Client: The site is a helical surface where methionines and phenylalanines lie among charged side chains, with a loop alongside. How can a nanobody cover the greasy parts without stranding a charge?

Consultant: That is the problem posed by this target, a viral A-type inclusion protein from the Bacteroidota/Chlorobiota group. All structures and binding effects discussed here are computed, and none is measured.

Client: The target sequence is: MRLIFLYVFILISCESKVDTHQSNMELLDDVVNIHDELMVKMKDLKSLKNELTQDGVEPDNQLILELDNARSSMMKFMKKFSEDFQFDKYPMDRESYQDIDEKGLSIVNDKLKGQKKIVLEVSELFETSIANAEAAIKN

The starting nanobody is: EVKLVESGGGLVQPGGSLRLSCAASGSLFDFAKMGWYRQTPGKQRDLVADIDVIGFKSYGDSVKGRFTISRDNTKNTVYLQMNSLKPEDTAVYYCYGLGFDGVRYWGQGTQVTVSS

A model of the two together, with the target as the first chain:
């Protein structure tokens, strides 16, 4: 009975570690994919701001402020990401998975969930500011 | 004070290769992105390539597929591998960094000459 409980505890611990690692890989992929999509759209923020300015829109107009806020929020996201994660450590360095325990995996999971929330908020700011600017330019 | 130091420029024949290096005096993580612009006499500086702090890479249309940007965070260095060089690639190549505050930092430039 004691040997059976020890065996079951070891199996549960191994399964939990693998599940958390898989969740971390999915979260990291989501964050990076959203980031890459936003990087492609960075030129649209600049182009739309320039077009509005040429049309006589003032710098303190809400359309301009929203485009600037979207860009600033992207820069803040990138800075926070670089503070939370290092290229030579898990999860950016996949070989470091062998050396990380379940507690470390859970800490990374929490950080990645936070990063995903932040980058989704930035994505919404891009979508809203771009849509509003495009609507204003059309008429 | 931020310093960017380029190296690796020179003279090469068409079809040849060069590798440029840019060493930052601080951490590469102090920049939102780093990369290379180039300038020919009488023209504006053009984007060649950049890489951001998360690893997203951008290339100018004329160099895509021939040039590769990379970074080594342990050496605080950004590299530009230039393959299949053409006479049109002749320029002064400037390392640059974009700070998170939006300020751009420039190196002194390195000459690349592609001539037969």
């Amino acid at each position: 009975m004691r040997l059976i409980f020890l065996y079951v505890f070891i199996l549960i611990s191994c399964e939990s570690k693998v599940d958390t690692h898989q969740s971390n890989m999915e979260l990291l992929d989501d964050v990076v994919n959203i980031h890459d999509e936003l990087m492609v759209k960075m030129k649209d923020l600049k182009s739309l701001k320039n077009e509005l300015t040429q049309d006589g829109v003032e710098p303190d107009n809400q359309l301009i402020l929203e485009l600037d806020n979207a860009r600033s929020s992207m820069m803040k996201f990138m800075k926070k990401f670089s503070e939370d994660f290092q290229f030579d450590k898990y999860p950016m360095d996949r070989e470091s998975y062998q050396d990380i325990d379940e507690k470390g995996l859970s800490i990374v999971n929490d950080k990645l969930k936070g990063q995903k929330k932040i980058v989704l908020e930035v994505s919404e700011l891009f979508e809203t500011s771009i849509a509003n600017a495009e609507a204003a330019i059309k008429n | 004070e931020v310093k960017l130091v380029e190296s690796g420029g020179g003279l090469v024949q068409p079809g040849g290769s060069l590798r440029l290096s840019c060493a930052a005096s601080g951490s590469l993580f102090d920049f939102a992105k780093m990369g290379w612009y180039r300038q020919t006499p009488g023209k504006q500086r053009d984007l060649v390539a950049d890489i951001d702090v998360i690893g997203f890479k951008s290339y100018g249309d004329s160099v895509k597929g021939r040039f590769t940007i990379s970074r080594d965070n342990t050496k605080n260095t950004v590299y530009l591998q230039m393959n299949s060089l053409k006479p049109e690639d002749t320029a002064v190549y400037y390392c640059y960094g974009l700070g998170f505050d939006g300020v751009r930092y420039w190196g002194q430039g390195t000459q690349v000459t592609v001539s037969s």

What holds them together?

Consultant: Numbering runs sequentially along each chain, without an antibody scheme. In the binder's CDR2, Asp52 hydrogen bonds to target His35, while Val53, Ile54 and Phe56 cover the surrounding helices. Binder Ala32 and Leu98 meet target Met75, Phe100 meets Met78 and Lys79, and Phe29 and the framework reach Phe87. Each mutant is built on and compared with the template, the best design so far. Replacements always concern the binder.

Client: What does Leu98 to Ile do in CDR3?

Consultant: It is predicted to be strongly deleterious. Leu98 rests against target Met75, whereas the mutant cannot be placed reliably. Branching nearer the backbone may fit poorly, but no contacts are available to confirm that.

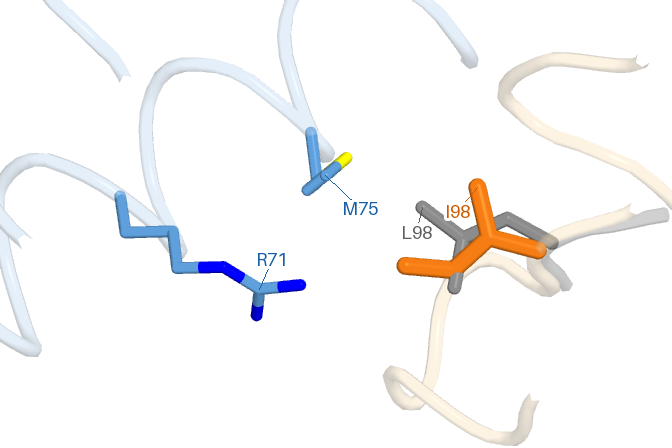
Leu98 to Ile near target Arg71 and Met75, with the old side chain gray, the new one orange and target residues blue. Dashes in these pictures mark polar contacts in a single prediction; the text counts only contacts that most of the models share.

Client: And Asp52 to Ser, Ile54 to Pro, Phe56 to Tyr and Phe100 to Pro together?

Consultant: Expect a large loss of affinity. The original residues bond to target His35 and cover much of the hydrophobic surface, and no dependable arrangement emerges without them. Prolines may distort the loops, though no single replacement can be blamed.

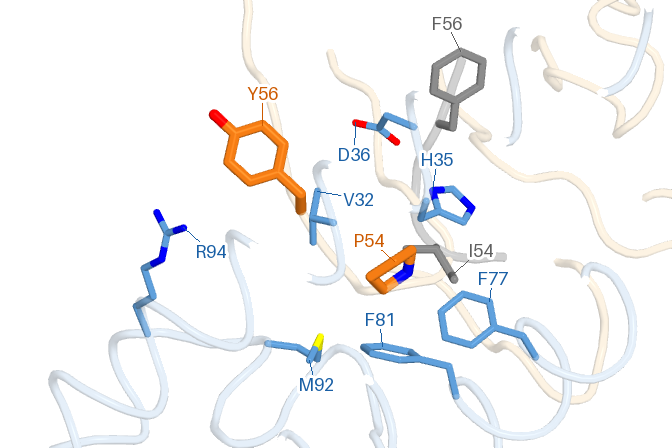
Ile54 to Pro and Phe56 to Tyr near target His35, Asp36, Phe77 and Phe81.

Client: What about Phe29 to Trp, Ala32 to Arg, Asp52 to Leu and Leu98 to Glu?

Consultant: This set is predicted to be highly deleterious, with the binding geometry left uncertain. It puts charges where nonpolar residues meet target Met75 and removes the hydrogen-bond partner of His35, either of which could matter.

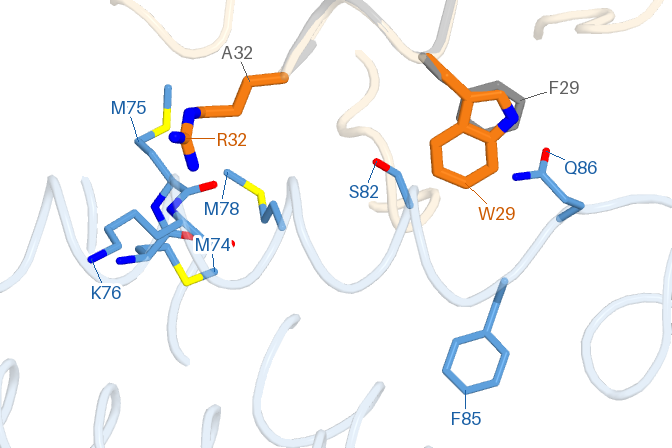
Phe29 to Trp and Ala32 to Arg, laid onto the template's pose, near target Met75, Met78 and Ser82.

Client: Take Phe29 to Leu, Asp52 to Ser, Val53 to Ile and Ile54 to Asn.

Consultant: Affinity is expected to fall sharply, and the model finds no convincing complex. Ile54 normally nestles among target His35, Phe77, Met78 and Phe81, probably a poor home for an amide, but its replacement is not isolated.

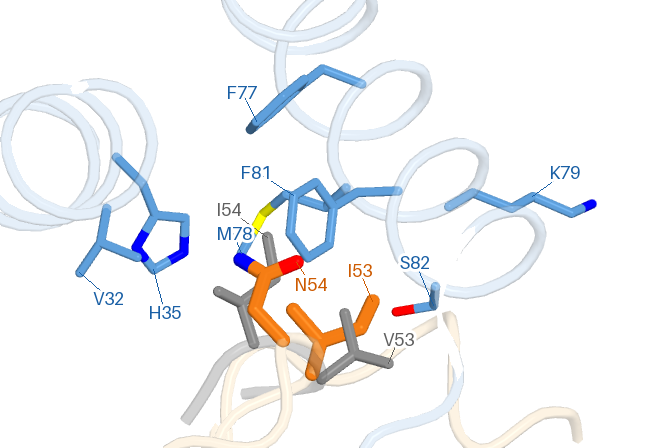
Ile54 to Asn and Val53 to Ile near target His35, Phe77, Met78 and Phe81.

Client: How does Asp52 to Glu fare alone?

Consultant: It is predicted to be severely deleterious. The charge is conserved, yet a complex with a hydrogen bond to target His35 gives way to no trustworthy placement. I infer that the carboxylate's exact reach matters.

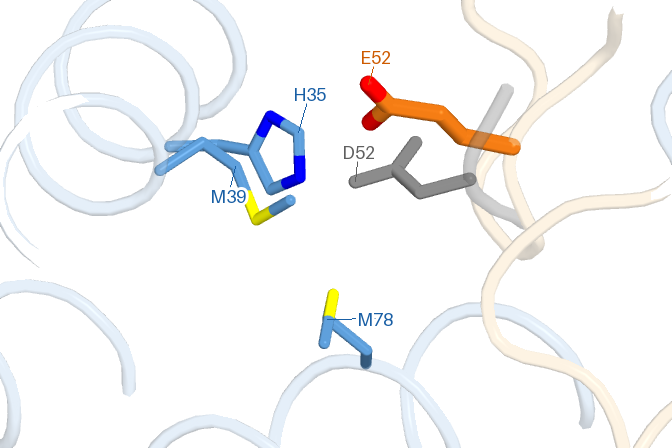
Asp52 to Glu near target His35, Met39 and Met78.

Client: What about Lys33 to Phe in CDR1?

Consultant: That is expected to enhance affinity. The lysine has no lasting target contact, while the ring lies against target Met39 and Met78, and binder Asp52 now reaches Met78 too. Flexible, sulfur-containing methionines suit aromatic faces, which plausibly explains the gain. Phe33 joins the template.

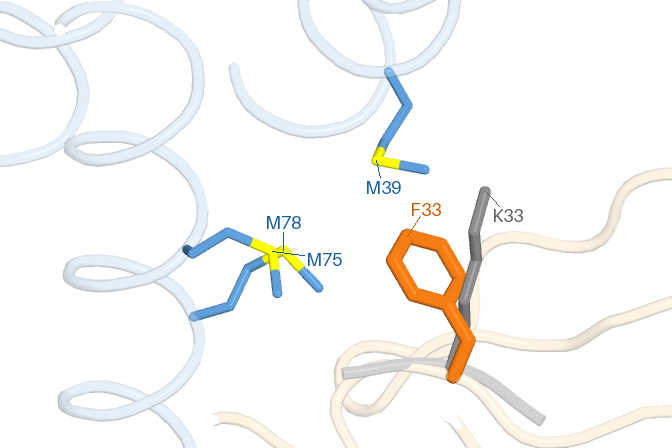
Lys33 to Phe near target Met39, Met75 and Met78.

Client: And Gly102 to Asp in CDR3?

Consultant: The prediction is beneficial. Glycine makes no stable contact, whereas aspartate forms a salt bridge with target Arg71, apparently adding a charge pair at the edge of the hydrophobic patch. Asp102 is carried forward.

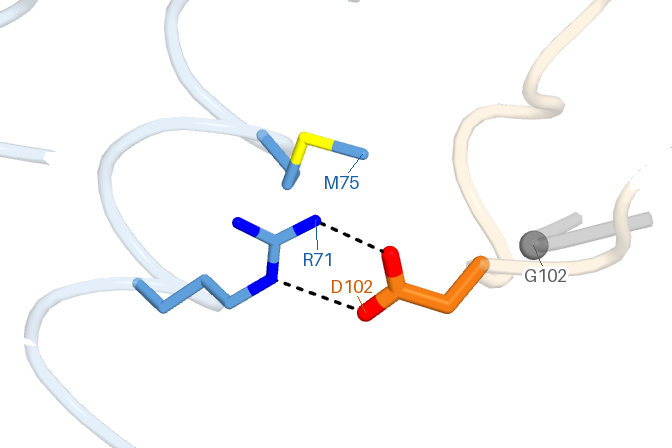
Gly102 to Asp near target Arg71 and Met75.

Client: What happens with Phe56 to Ser?

Consultant: It is expected to reduce affinity. The ring covers target His35, Asp36 and Met39; serine hydrogen bonds to the first two but abandons Met39. Binder Arg104 also approaches the like-charged target Arg71. The new bonds seem not to repay these costs.

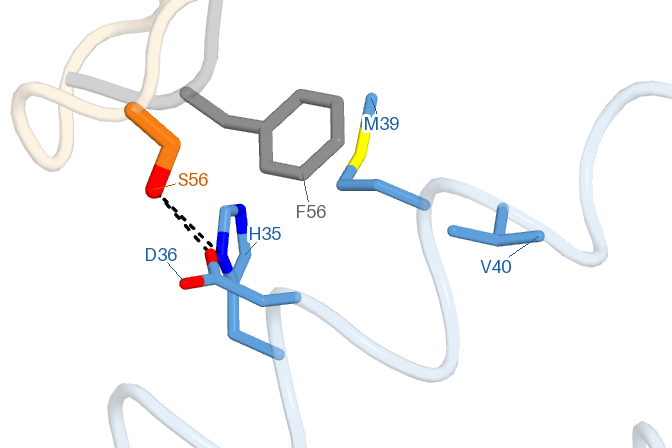
Phe56 to Ser near target His35, Asp36, Met39 and Val40.

Client: Consider Phe29 to Tyr, Ile54 to Val, Leu98 to Gly and Phe100 to Leu.

Consultant: Together they are predicted to be strongly deleterious. Val54 keeps target His35 and Phe81 and gains Val32, but loses Phe77 and Met78. Leu100 trades Met78 for Met75, which Gly98 and binder Ala32 no longer touch, and Tyr29 loses its position's faint contacts. Thinner hydrophobic coverage is a likely cause.

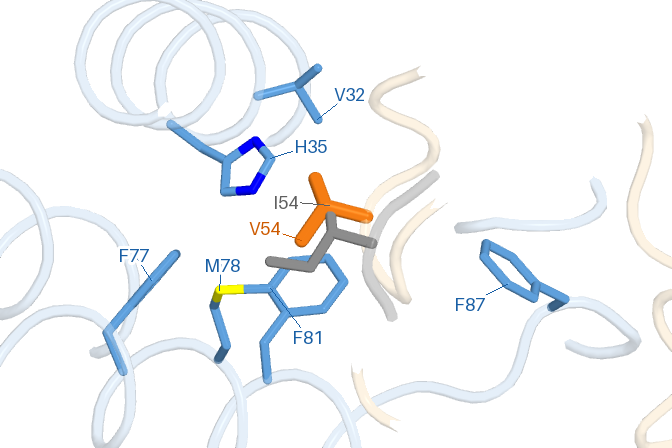
Ile54 to Val near target Val32, His35, Phe77, Met78 and Phe81.

Client: And Asp52 to Gly, Leu98 to Ile, Gly99 to Thr and Phe100 to Leu?

Consultant: A steep drop in affinity is expected, with no credible docking. The set removes the side chain bonded to target His35 and alters the stretch facing Met75, Met78 and Lys79. It also includes Ile98, already unfavorable alone.

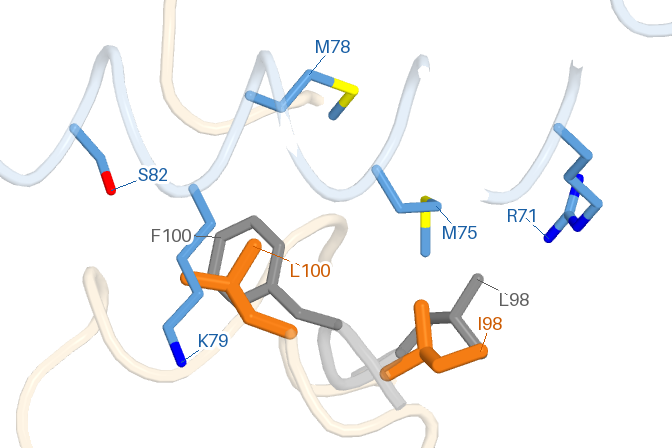
Phe100 to Leu and Leu98 to Ile, laid onto the template's pose, near target Met75, Met78 and Lys79.

Client: What of Phe29 to Trp, Phe33 to Asp, Gly55 to Ile and Phe56 to Arg?

Consultant: The combination is predicted to be markedly deleterious. Arg56 gains a salt bridge with target Asp36 and Ile55 leans on Phe87, but the binder shifts and Trp29 makes no lasting contact. Asp33 leaves Met39 and Met78, and binder Ala32 and Ile54 lose their methionine contacts too, which probably outweighs the new charge pair.

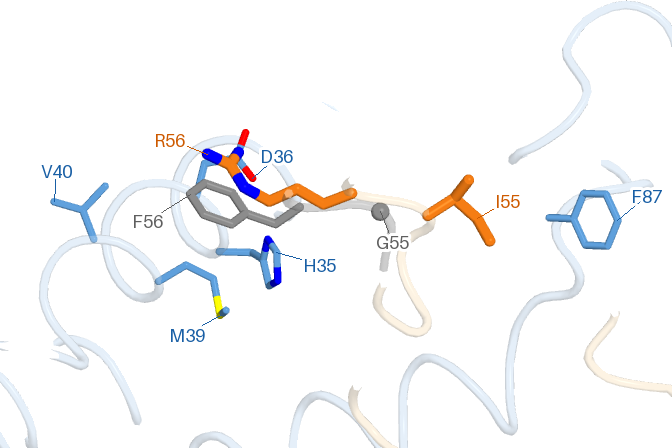
Phe56 to Arg and Gly55 to Ile near target His35, Asp36, Met39 and Phe87.

Client: How about Phe56 to Leu?

Consultant: This is expected to reduce affinity greatly. Leucine retains target His35 and Met39 but misses Asp36, and binder Ile54 loses Met78. Hydrophobicity alone appears insufficient here.

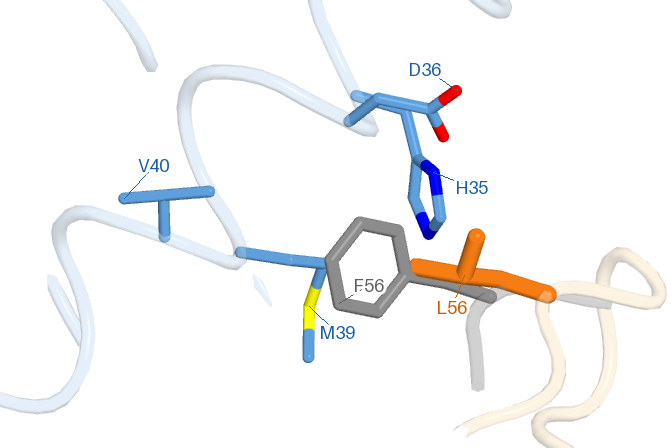
Phe56 to Leu near target His35, Asp36, Met39 and Val40.

Client: And Phe56 to Gln?

Consultant: The predicted effect is strongly deleterious. Glutamine touches target His35 and Asp36 but not Met39, and binder Ile54 again loses Met78. The flat ring may both span this helix and support its neighbor. Serine spares that neighboring contact, perhaps explaining its smaller penalty.

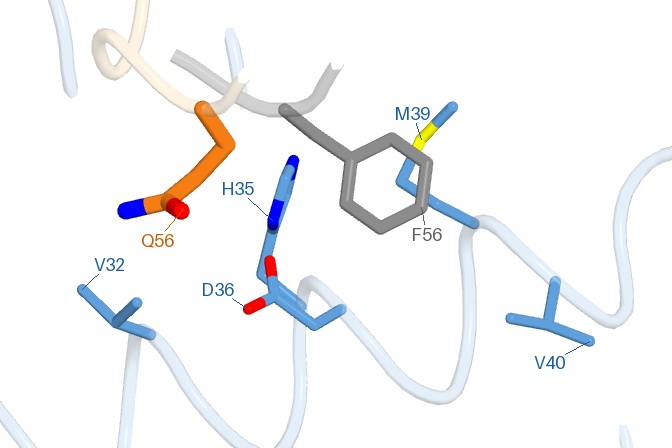
Phe56 to Gln near target His35, Asp36 and Met39.

Client: Take Val53 to Ser, Ile54 to Leu, Phe56 to Ser and Asp102 to Glu.

Consultant: Expected affinity falls a long way. The binder adopts a different orientation: Leu54 moves to target Asp68 and Met75, both serines merely graze the surface, and Glu102 leaves Arg71 for His35, Met39 and Met78. Such a rearrangement says little about any one replacement.

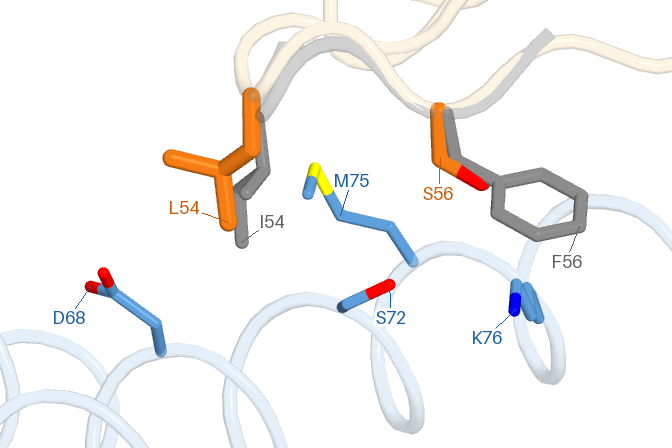
Ile54 to Leu and Phe56 to Ser, with the old binder laid onto the new pose, near target Asp68, Met75 and Lys76.

Client: What about Phe29 to Ser, Ile54 to Leu, Ser58 to Asn and Gly99 to Asp?

Consultant: This mutant is predicted to be beneficial. Leu54 keeps isoleucine's contacts with target His35, Phe77, Met78 and Phe81. Ser29 brushes Ser82 but no longer Phe87, Asn58 newly brushes Met39, and Asp99 stays marginal at Met75. These small differences neither explain the gain nor assign it, and all the replacements enter the template.

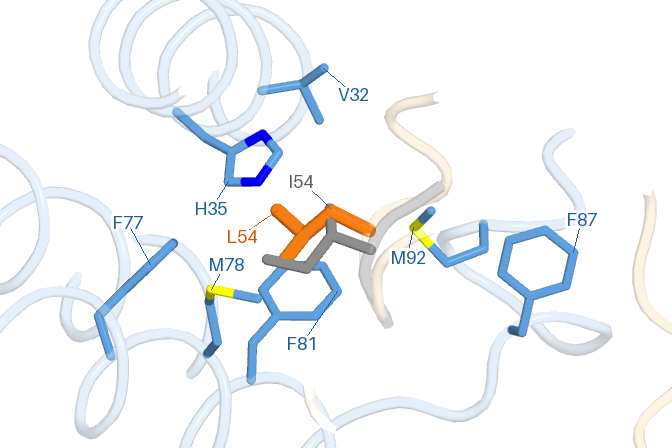
Ile54 to Leu near target His35, Phe77, Met78 and Phe81.

Client: And Asp52 to Tyr, Phe56 to Met, Phe100 to Thr and Asp102 to Glu?

Consultant: These are expected to reduce affinity substantially. Met56, Thr100 and Glu102 keep their positions' partners, and binder Ser29 gains a backbone hydrogen bond with target Ser82. However, Tyr52 touches His35 and Met39 without the hydrogen bond, and binder Phe33 loses both methionines. The tyrosine may crowd it out.

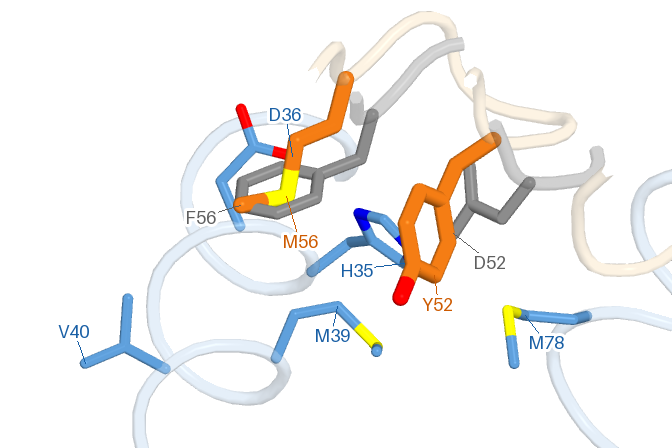
Phe56 to Met and Asp52 to Tyr near target His35, Asp36, Met39 and Met78.

Client: What of Leu54 to Asn, Asn58 to Trp, Leu98 to Val and Asp102 to Ser?

Consultant: The prediction is highly deleterious. Asn54 bonds to the backbone of target Met78 and keeps Phe81, but gives up His35 and Phe77. Trp58 reaches Lys43, yet Val98 only skims Met75, Ser102 forfeits the salt bridge, and binder Arg104 nears target Lys46. The damage may be shared.

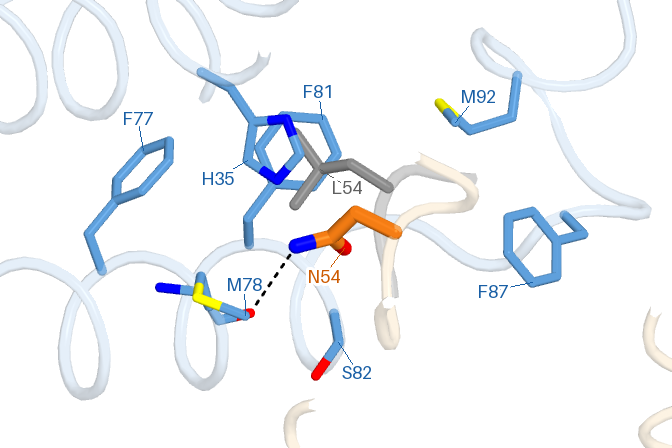
Leu54 to Asn near target His35, Phe77, Met78 and Phe81.

Client: And Gly55 to Val in CDR2?

Consultant: It is predicted to be neutral. Valine firms up a glancing contact with target Phe87, apparently to little effect, so the template keeps glycine.

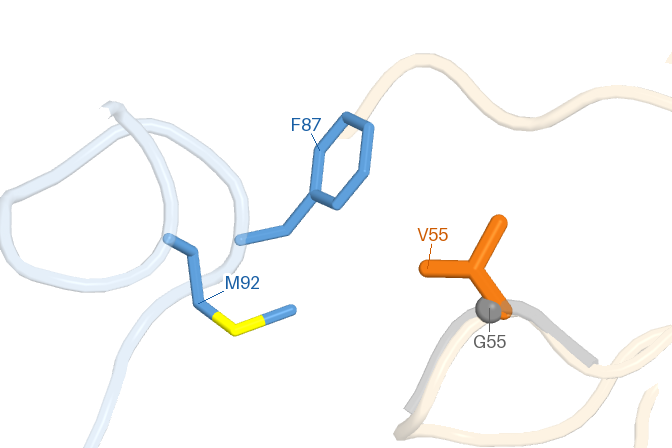
Gly55 to Val near target Phe87 and Met92.

Client: Which design comes out best?

Consultant: The template carrying Ser29, Phe33, Leu54, Asn58, Asp99 and Asp102, with a confidently modelled interface and far better predicted binding than the start: EVKLVESGGGLVQPGGSLRLSCAASGSLSDFAFMGWYRQTPGKQRDLVADIDVLGFKNYGDSVKGRFTISRDNTKNTVYLQMNSLKPEDTAVYYCYGLDFDDVRYWGQGTQVTVSS

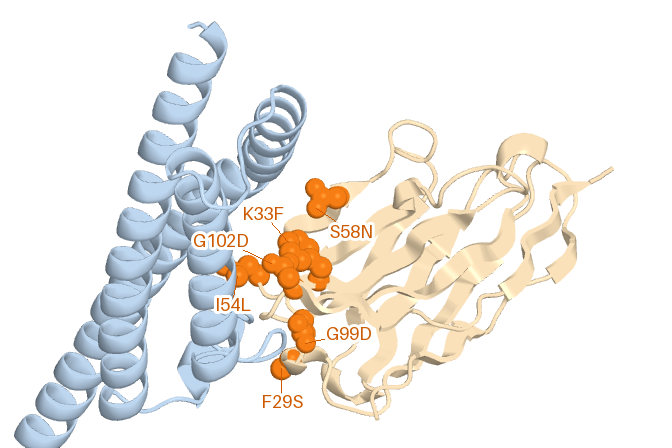
The final complex, with the target pale blue, the binder pale orange and side chains that differ from the start as orange spheres.

Client: So what does this target want?

Consultant: The predictions favor a hydrophobic core with well-placed carboxylates. On the binder, that means Phe33 against target Met39 and Met78, leucine or isoleucine at 54 beside Phe77 and Phe81, and Phe56 across His35, Asp36 and Met39. Ala32 and Leu98 cover Met75, while Val53 and Phe100 add to the coverage of Met78. Asp52 pairs with His35, and Asp102 with target Arg71.

The predictions disfavor lengthening Asp52, replacing Leu98 with isoleucine, and giving up the ring at 56, even for new hydrogen bonds. Extra contact with target Phe87 seems to offer little, and polar gains that uncover the methionines are best avoided.